A minibinder against a Geobacillus DUF2642 protein

The target was a DUF2642 domain-containing protein from Geobacillus, possibly a single domain of it, with this sequence: MDFAATFEEQLRRLIGETLQVATDNNLIEGQLTDVEDGTIEIQAEAGGYERETRTVLIPLTAVNFVREV

The starting design was a 78-residue minibinder: SEKEKLERILERLLEMYKENPDKNIDILFNFKDEKELKLMIQIVEKIFEIAKKKELEEDKEDIEFIKSVLEILKEYLQ

All structures and binding outcomes described here were computed, not measured.

The site centered on a target strand running from Asn64 to Glu68, which offered backbone hydrogen bonds and the aromatic ring of Phe65. Nearby lay the target's segment from Gln20 to Leu27 and a helix bearing Phe3, Phe7 and Gln10.

The first trial combined K32I, D33F and L37Y. Binder loop residues Lys32 and Asp33 grazed target Phe3, while Leu37, in the second helix, rested against it. The predicted effect on binding was strongly detrimental. No reliable complex emerged, perhaps because the new rings crowded Phe3.

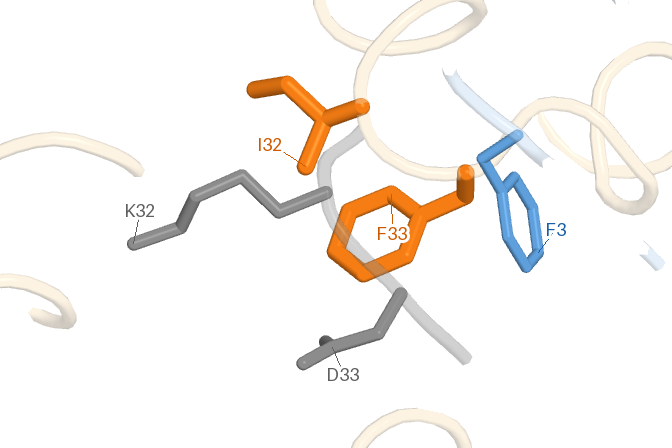
D33F and K32I are overlaid on the earlier pose near target Phe3, with old side chains gray, new ones orange and target residues blue. Here and below, any dashes link polar atoms that lie close in one sampled model; only those that persist from model to model count as bonds in the text.

The second trial paired R12T with F31N. In the binder's first helix, Arg12 hydrogen-bonded to the backbone of target Thr23, Asp24 and Asn26 and lay against Phe65; binder loop residue Phe31 contacted target Phe3. The pair was predicted to reduce affinity sharply. The binder could not be placed confidently, plausibly having lost both polar reach and aromatic packing.

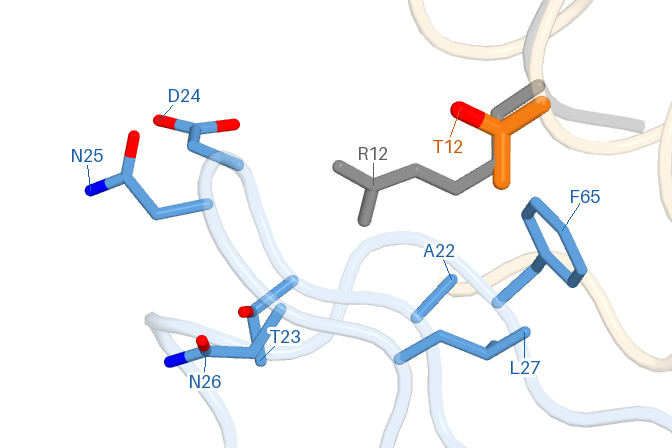
R12T is shown with target Ala22 through Leu27 and Phe65.

The third trial made L28M and F29I in the binder's strand. Leu28 touched target Phe7, Gln10, Leu11 and Val66, pairing backbones with Val66, and Phe29 touched target Phe65. The modelled variant looked like a worse binder than the best design so far. Both positions kept their partners, but Arg12 lost target Asp24 and Met16 lost target Gln20, suggesting a shifted first helix.

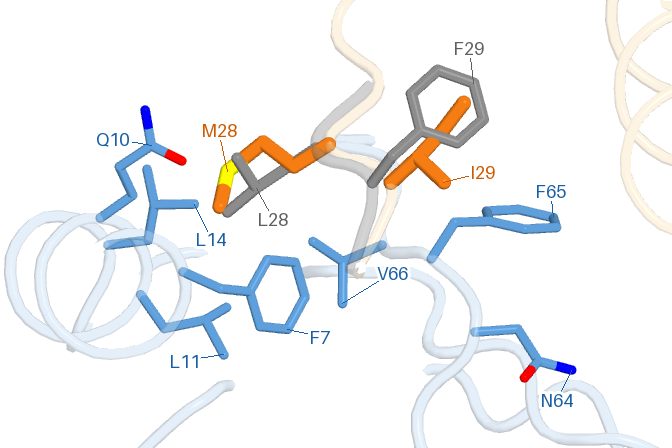
L28M and F29I are shown with target Phe7, Gln10, Phe65 and Val66.

The fourth trial introduced N24W and L28W. The backbone of binder loop residue Asn24 bonded to target Arg67, and Leu28 lay between the target's helix and strand. The substitutions had essentially no effect on predicted binding and were not kept. Trp24 only brushed Arg67, while Trp28 retained target Gln10 and Val66. Preserved backbone pairing may have mattered more than side-chain size.

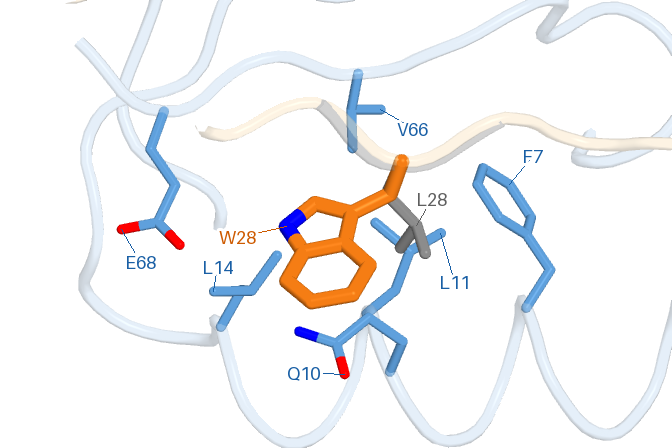
L28W is shown with target Phe7, Gln10, Leu11 and Val66.

The fifth trial combined I9T, L13F and Y76D. From the binder's first helix, Ile9 met target Asn64 and Phe65, and Leu13 met Phe65; Tyr76, in its third helix, skimmed target Met1 and Phe3. The computed outcome for target engagement was a large loss. No dependable pose resulted, possibly because the aliphatic cover over Phe65 was disturbed.

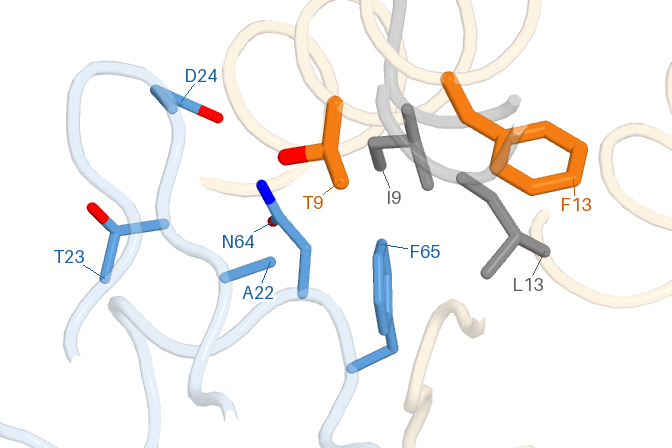
I9T and L13F are overlaid on the earlier pose near target Asn64 and Phe65.

The sixth trial made I9L, L13E and L28W, changing the same two neighbors of target Phe65 and the leucine beside target Val66. Together they were a major predicted setback, leaving the binding mode unresolved. Since Trp28 had been tolerated, a charge against the nonpolar ring was the likeliest cause.

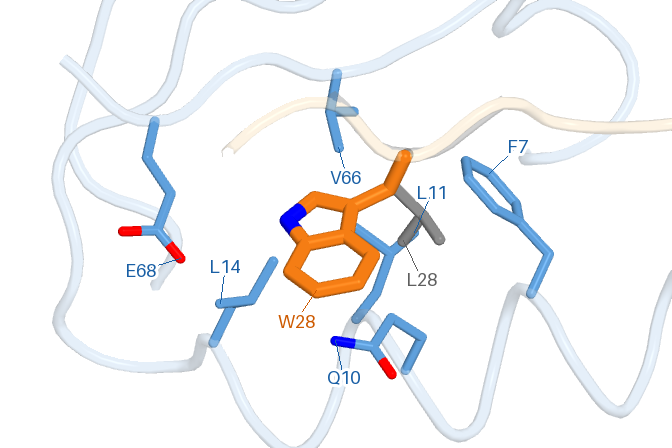
L28W is shown with target Phe7, Gln10, Leu11 and Val66.

The seventh trial paired R12S with D33W, replacing the arginine that bonded to the target backbone and the aspartate near target Phe3. The predicted effect was highly unfavorable. Ser12 held no stable contact and Trp33 hardly reached Phe3, although binder Tyr76 settled against that ring. Serine was probably too short to span the gap.

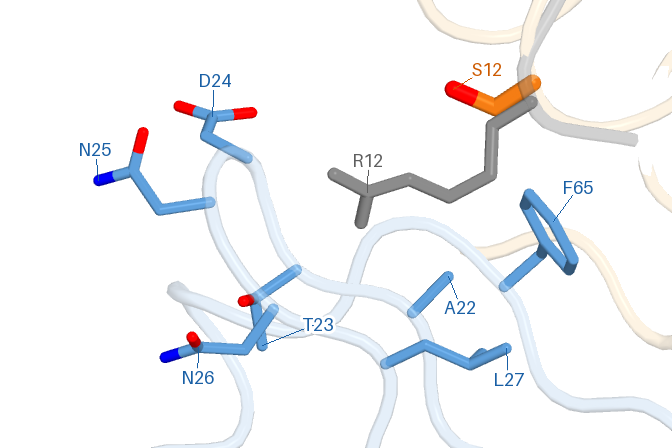
R12S is shown with target Ala22 through Leu27 and Phe65.

The eighth trial made D26S and D33S. Binder loop residue Asp26 paired backbones with target Glu68, bringing like charges close, and Asp33 bordered target Phe3. Affinity was predicted to stay about the same, and neither was kept. Ser26 preserved the pairing and added a hydrogen bond to Glu68, so the repulsion had apparently cost little.

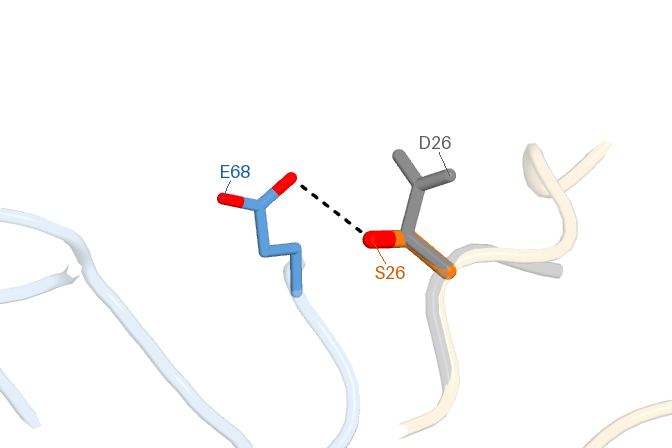
D26S is shown with target Glu68.

The ninth trial combined L28M, beside target Val66, with E34K and L37F, where the binder's second helix leaned on target Phe3. In prediction, the variant looked far worse than the best design so far. It found no convincing pose; charge reversal or added bulk may have spoiled the fit around Phe3.

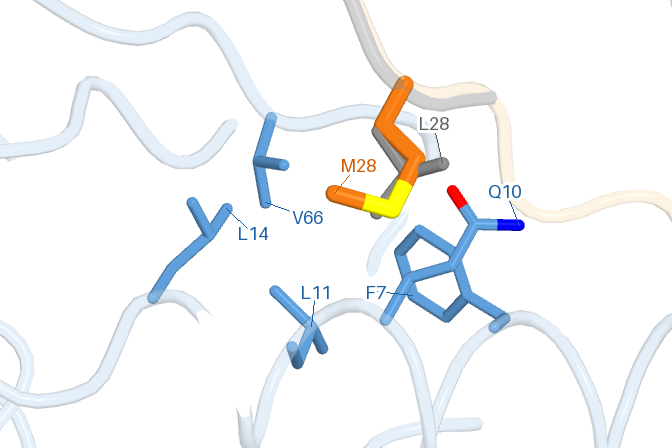
L28M is shown with target Phe7, Gln10, Leu11 and Val66.

The tenth trial made R12N and I27S. Binder Arg12 and strand residue Ile27 both lay against target Phe65. The pair weakened predicted binding. Asn12 scarcely reached target Thr23, Ser27 only skimmed the target strand, and Asp26 lost its backbone bond to target Glu68. The shorter polar side chains probably loosened both helix and strand.

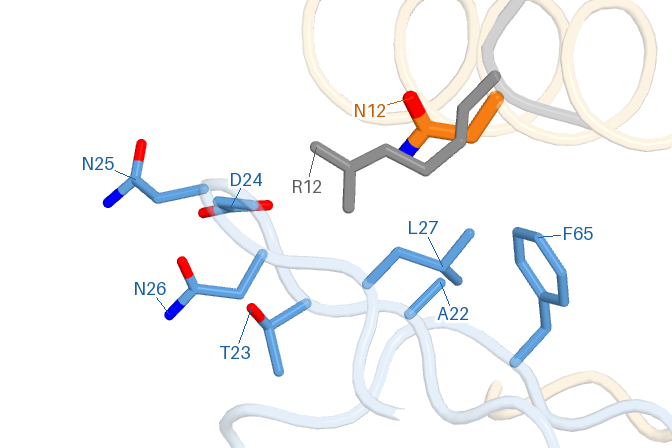
R12N is shown with target Ala22 through Leu27 and Phe65.

The eleventh trial combined R12Q, Y17F and L28A. Arg12 bonded around target Thr23, Tyr17 in the same helix grazed target Arg67, and Leu28 reached the target helix. The predicted outcome for engagement was an improvement, making this the best design so far. Gln12 kept the bonds to target Thr23 and Asn26 and touched Ala22 and Phe65. Phe17 remained peripheral, while Ala28 retained target Phe7, Gln10 and the Val66 pairing. The backbones of binder Met16 and Asn20 gained bonds to target Arg67, and Tyr76 gained one to target Gln10. Smaller side chains may have allowed closer seating, though no substitution was tested alone.

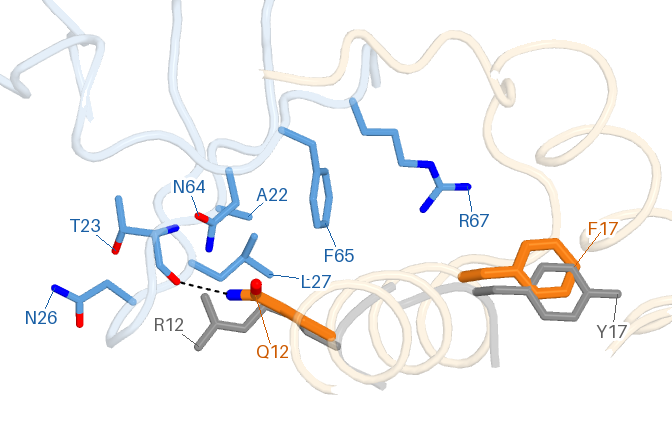
R12Q and Y17F are shown with target Ala22, Thr23, Asn26, Phe65 and Arg67.

The twelfth trial added Q12A, N24K and K32M to that design. Gln12 bonded to target Thr23 and Asn26, Asn24 bonded to target Arg67 and Glu68, and Lys32 bordered target Phe3. The set was a severe setback for computed binding. No credible complex formed, perhaps because alanine could not supply glutamine's hydrogen bonds.

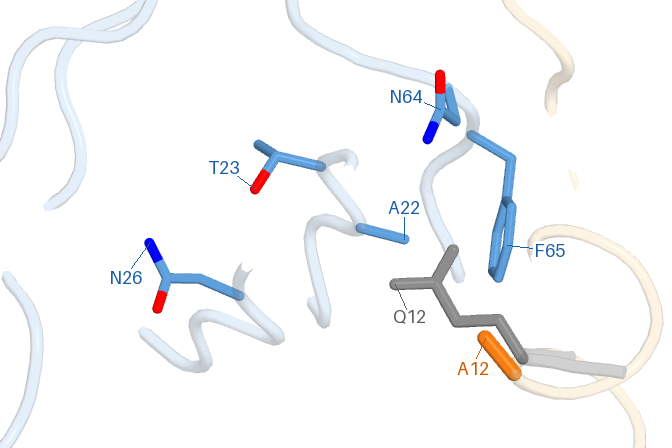
Q12A is shown with target Thr23, Asn26 and Phe65.

The thirteenth trial made Q12L, N30T and D33Y. Binder loop residue Asn30 touched target Phe7 and bonded to the backbone of Leu60, Val63 and Asn64; Gln12 held target Thr23, and Asp33 grazed target Phe3. The predicted effect was very detrimental, with no trustworthy pose. Losing two amides that gripped the target backbone was a plausible cause.

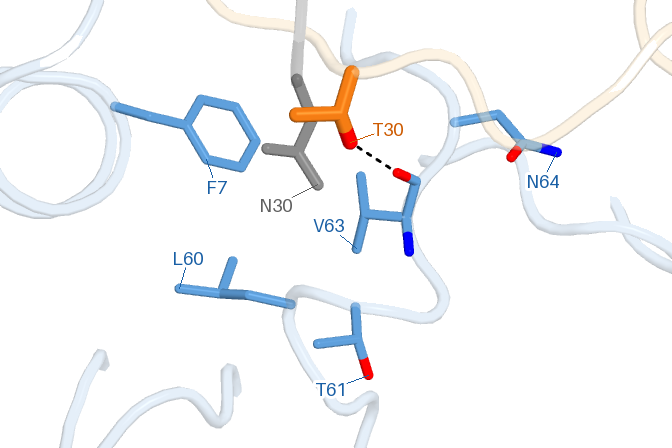
N30T is shown with target Phe7, Leu60, Val63 and Asn64.

The fourteenth trial paired F17Y, at the fringe of target Arg67, with D26S, opposite target Glu68. They were predicted to leave affinity essentially unaltered and were not kept. Tyr17 stayed marginal and Ser26 added a bond to Glu68, but binder Asn24 lost its bonds to both target residues, possibly offsetting the gain.

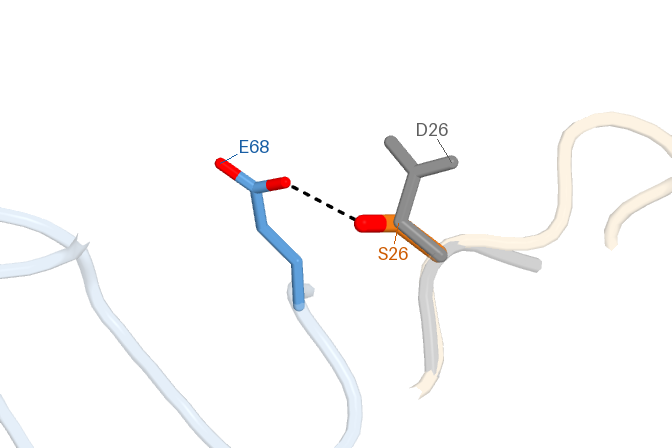
D26S is shown with target Glu68.

The fifteenth trial made Q12D and L37M, replacing the glutamine at target Thr23 and Asn26 and the leucine on target Phe3. The modelled variant looked weaker than the best design so far. Met37 still met Phe3, but Asp12 made only glancing contact, and binder Asn24 and Tyr76 lost their bonds to target Glu68 and Gln10. Aspartate, short and lacking a side-chain donor, probably could not engage the backbone carbonyls.

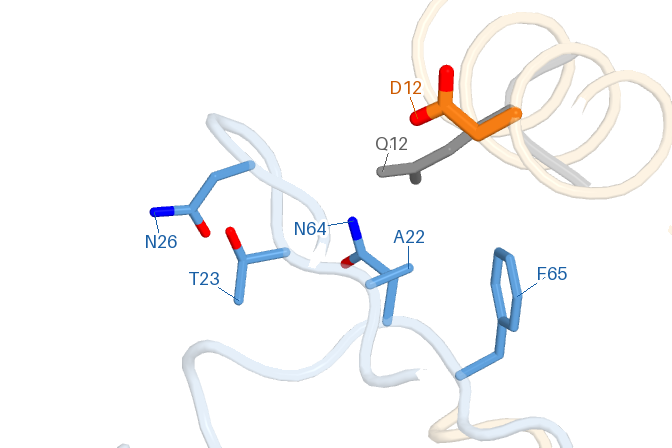
Q12D is shown with target Thr23, Asn26 and Phe65.

The sixteenth trial paired M16A with K32S. From the binder's first helix, Met16 lay across target Gln20, Leu27, Phe65 and Arg67, while Lys32 brushed target Phe3. The pair improved predicted binding and was kept. Ala16 still touched Leu27 and Phe65, and its backbone bonded to Gln20 as well as Arg67. Ser32 stayed peripheral. Binder Asn20 gained contact with target Val69, although Asn24 lost its bond to target Glu68. Reduced bulk may have let the helix approach more closely.

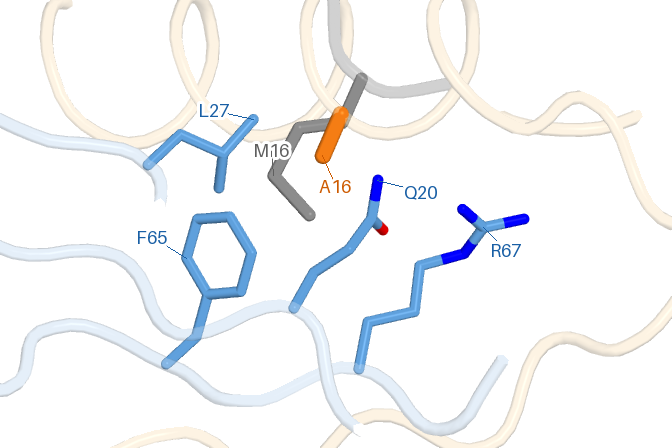
M16A is shown with target Gln20, Leu27, Phe65 and Arg67.

The best design overall carried R12Q, M16A, Y17F, L28A and K32S and was predicted to bind far better than the start, through a confidently modelled interface: SEKEKLERILEQLLEAFKENPDKNIDIAFNFSDEKELKLMIQIVEKIFEIAKKKELEEDKEDIEFIKSVLEILKEYLQ

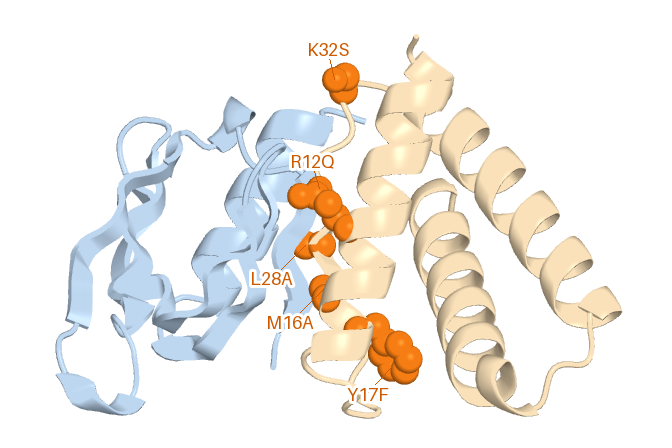
The final complex is shown with the target pale blue, the binder pale orange and substituted side chains as orange spheres.

The predictions favored a binder that paired its backbone at positions 26, 28 and 30 with target Glu68, Val66 and Asn64. Nonpolar binder residues Ile9, Leu13, Ala16, Ile27 and Phe29 surrounded target Phe65, while Phe31, Glu34 and Leu37 covered target Phe3. Position 12 appeared to need a long hydrogen-bond donor, glutamine or arginine; in the final model, Gln12 bonded to target Thr23 and Asn64. Asn30 anchored the binder to the target backbone, and Tyr76 bonded to target Gln10. Alanine sufficed at positions 16 and 28, with the backbone from 16 into the following loop engaging target Arg67.

The predictions disfavored short or nonpolar residues at binder position 12, polar replacements in the nonpolar cover of target Phe65, and aromatic residues at binder positions 33 and 37. Because substitutions always came in groups, each of these preferences remained an inference.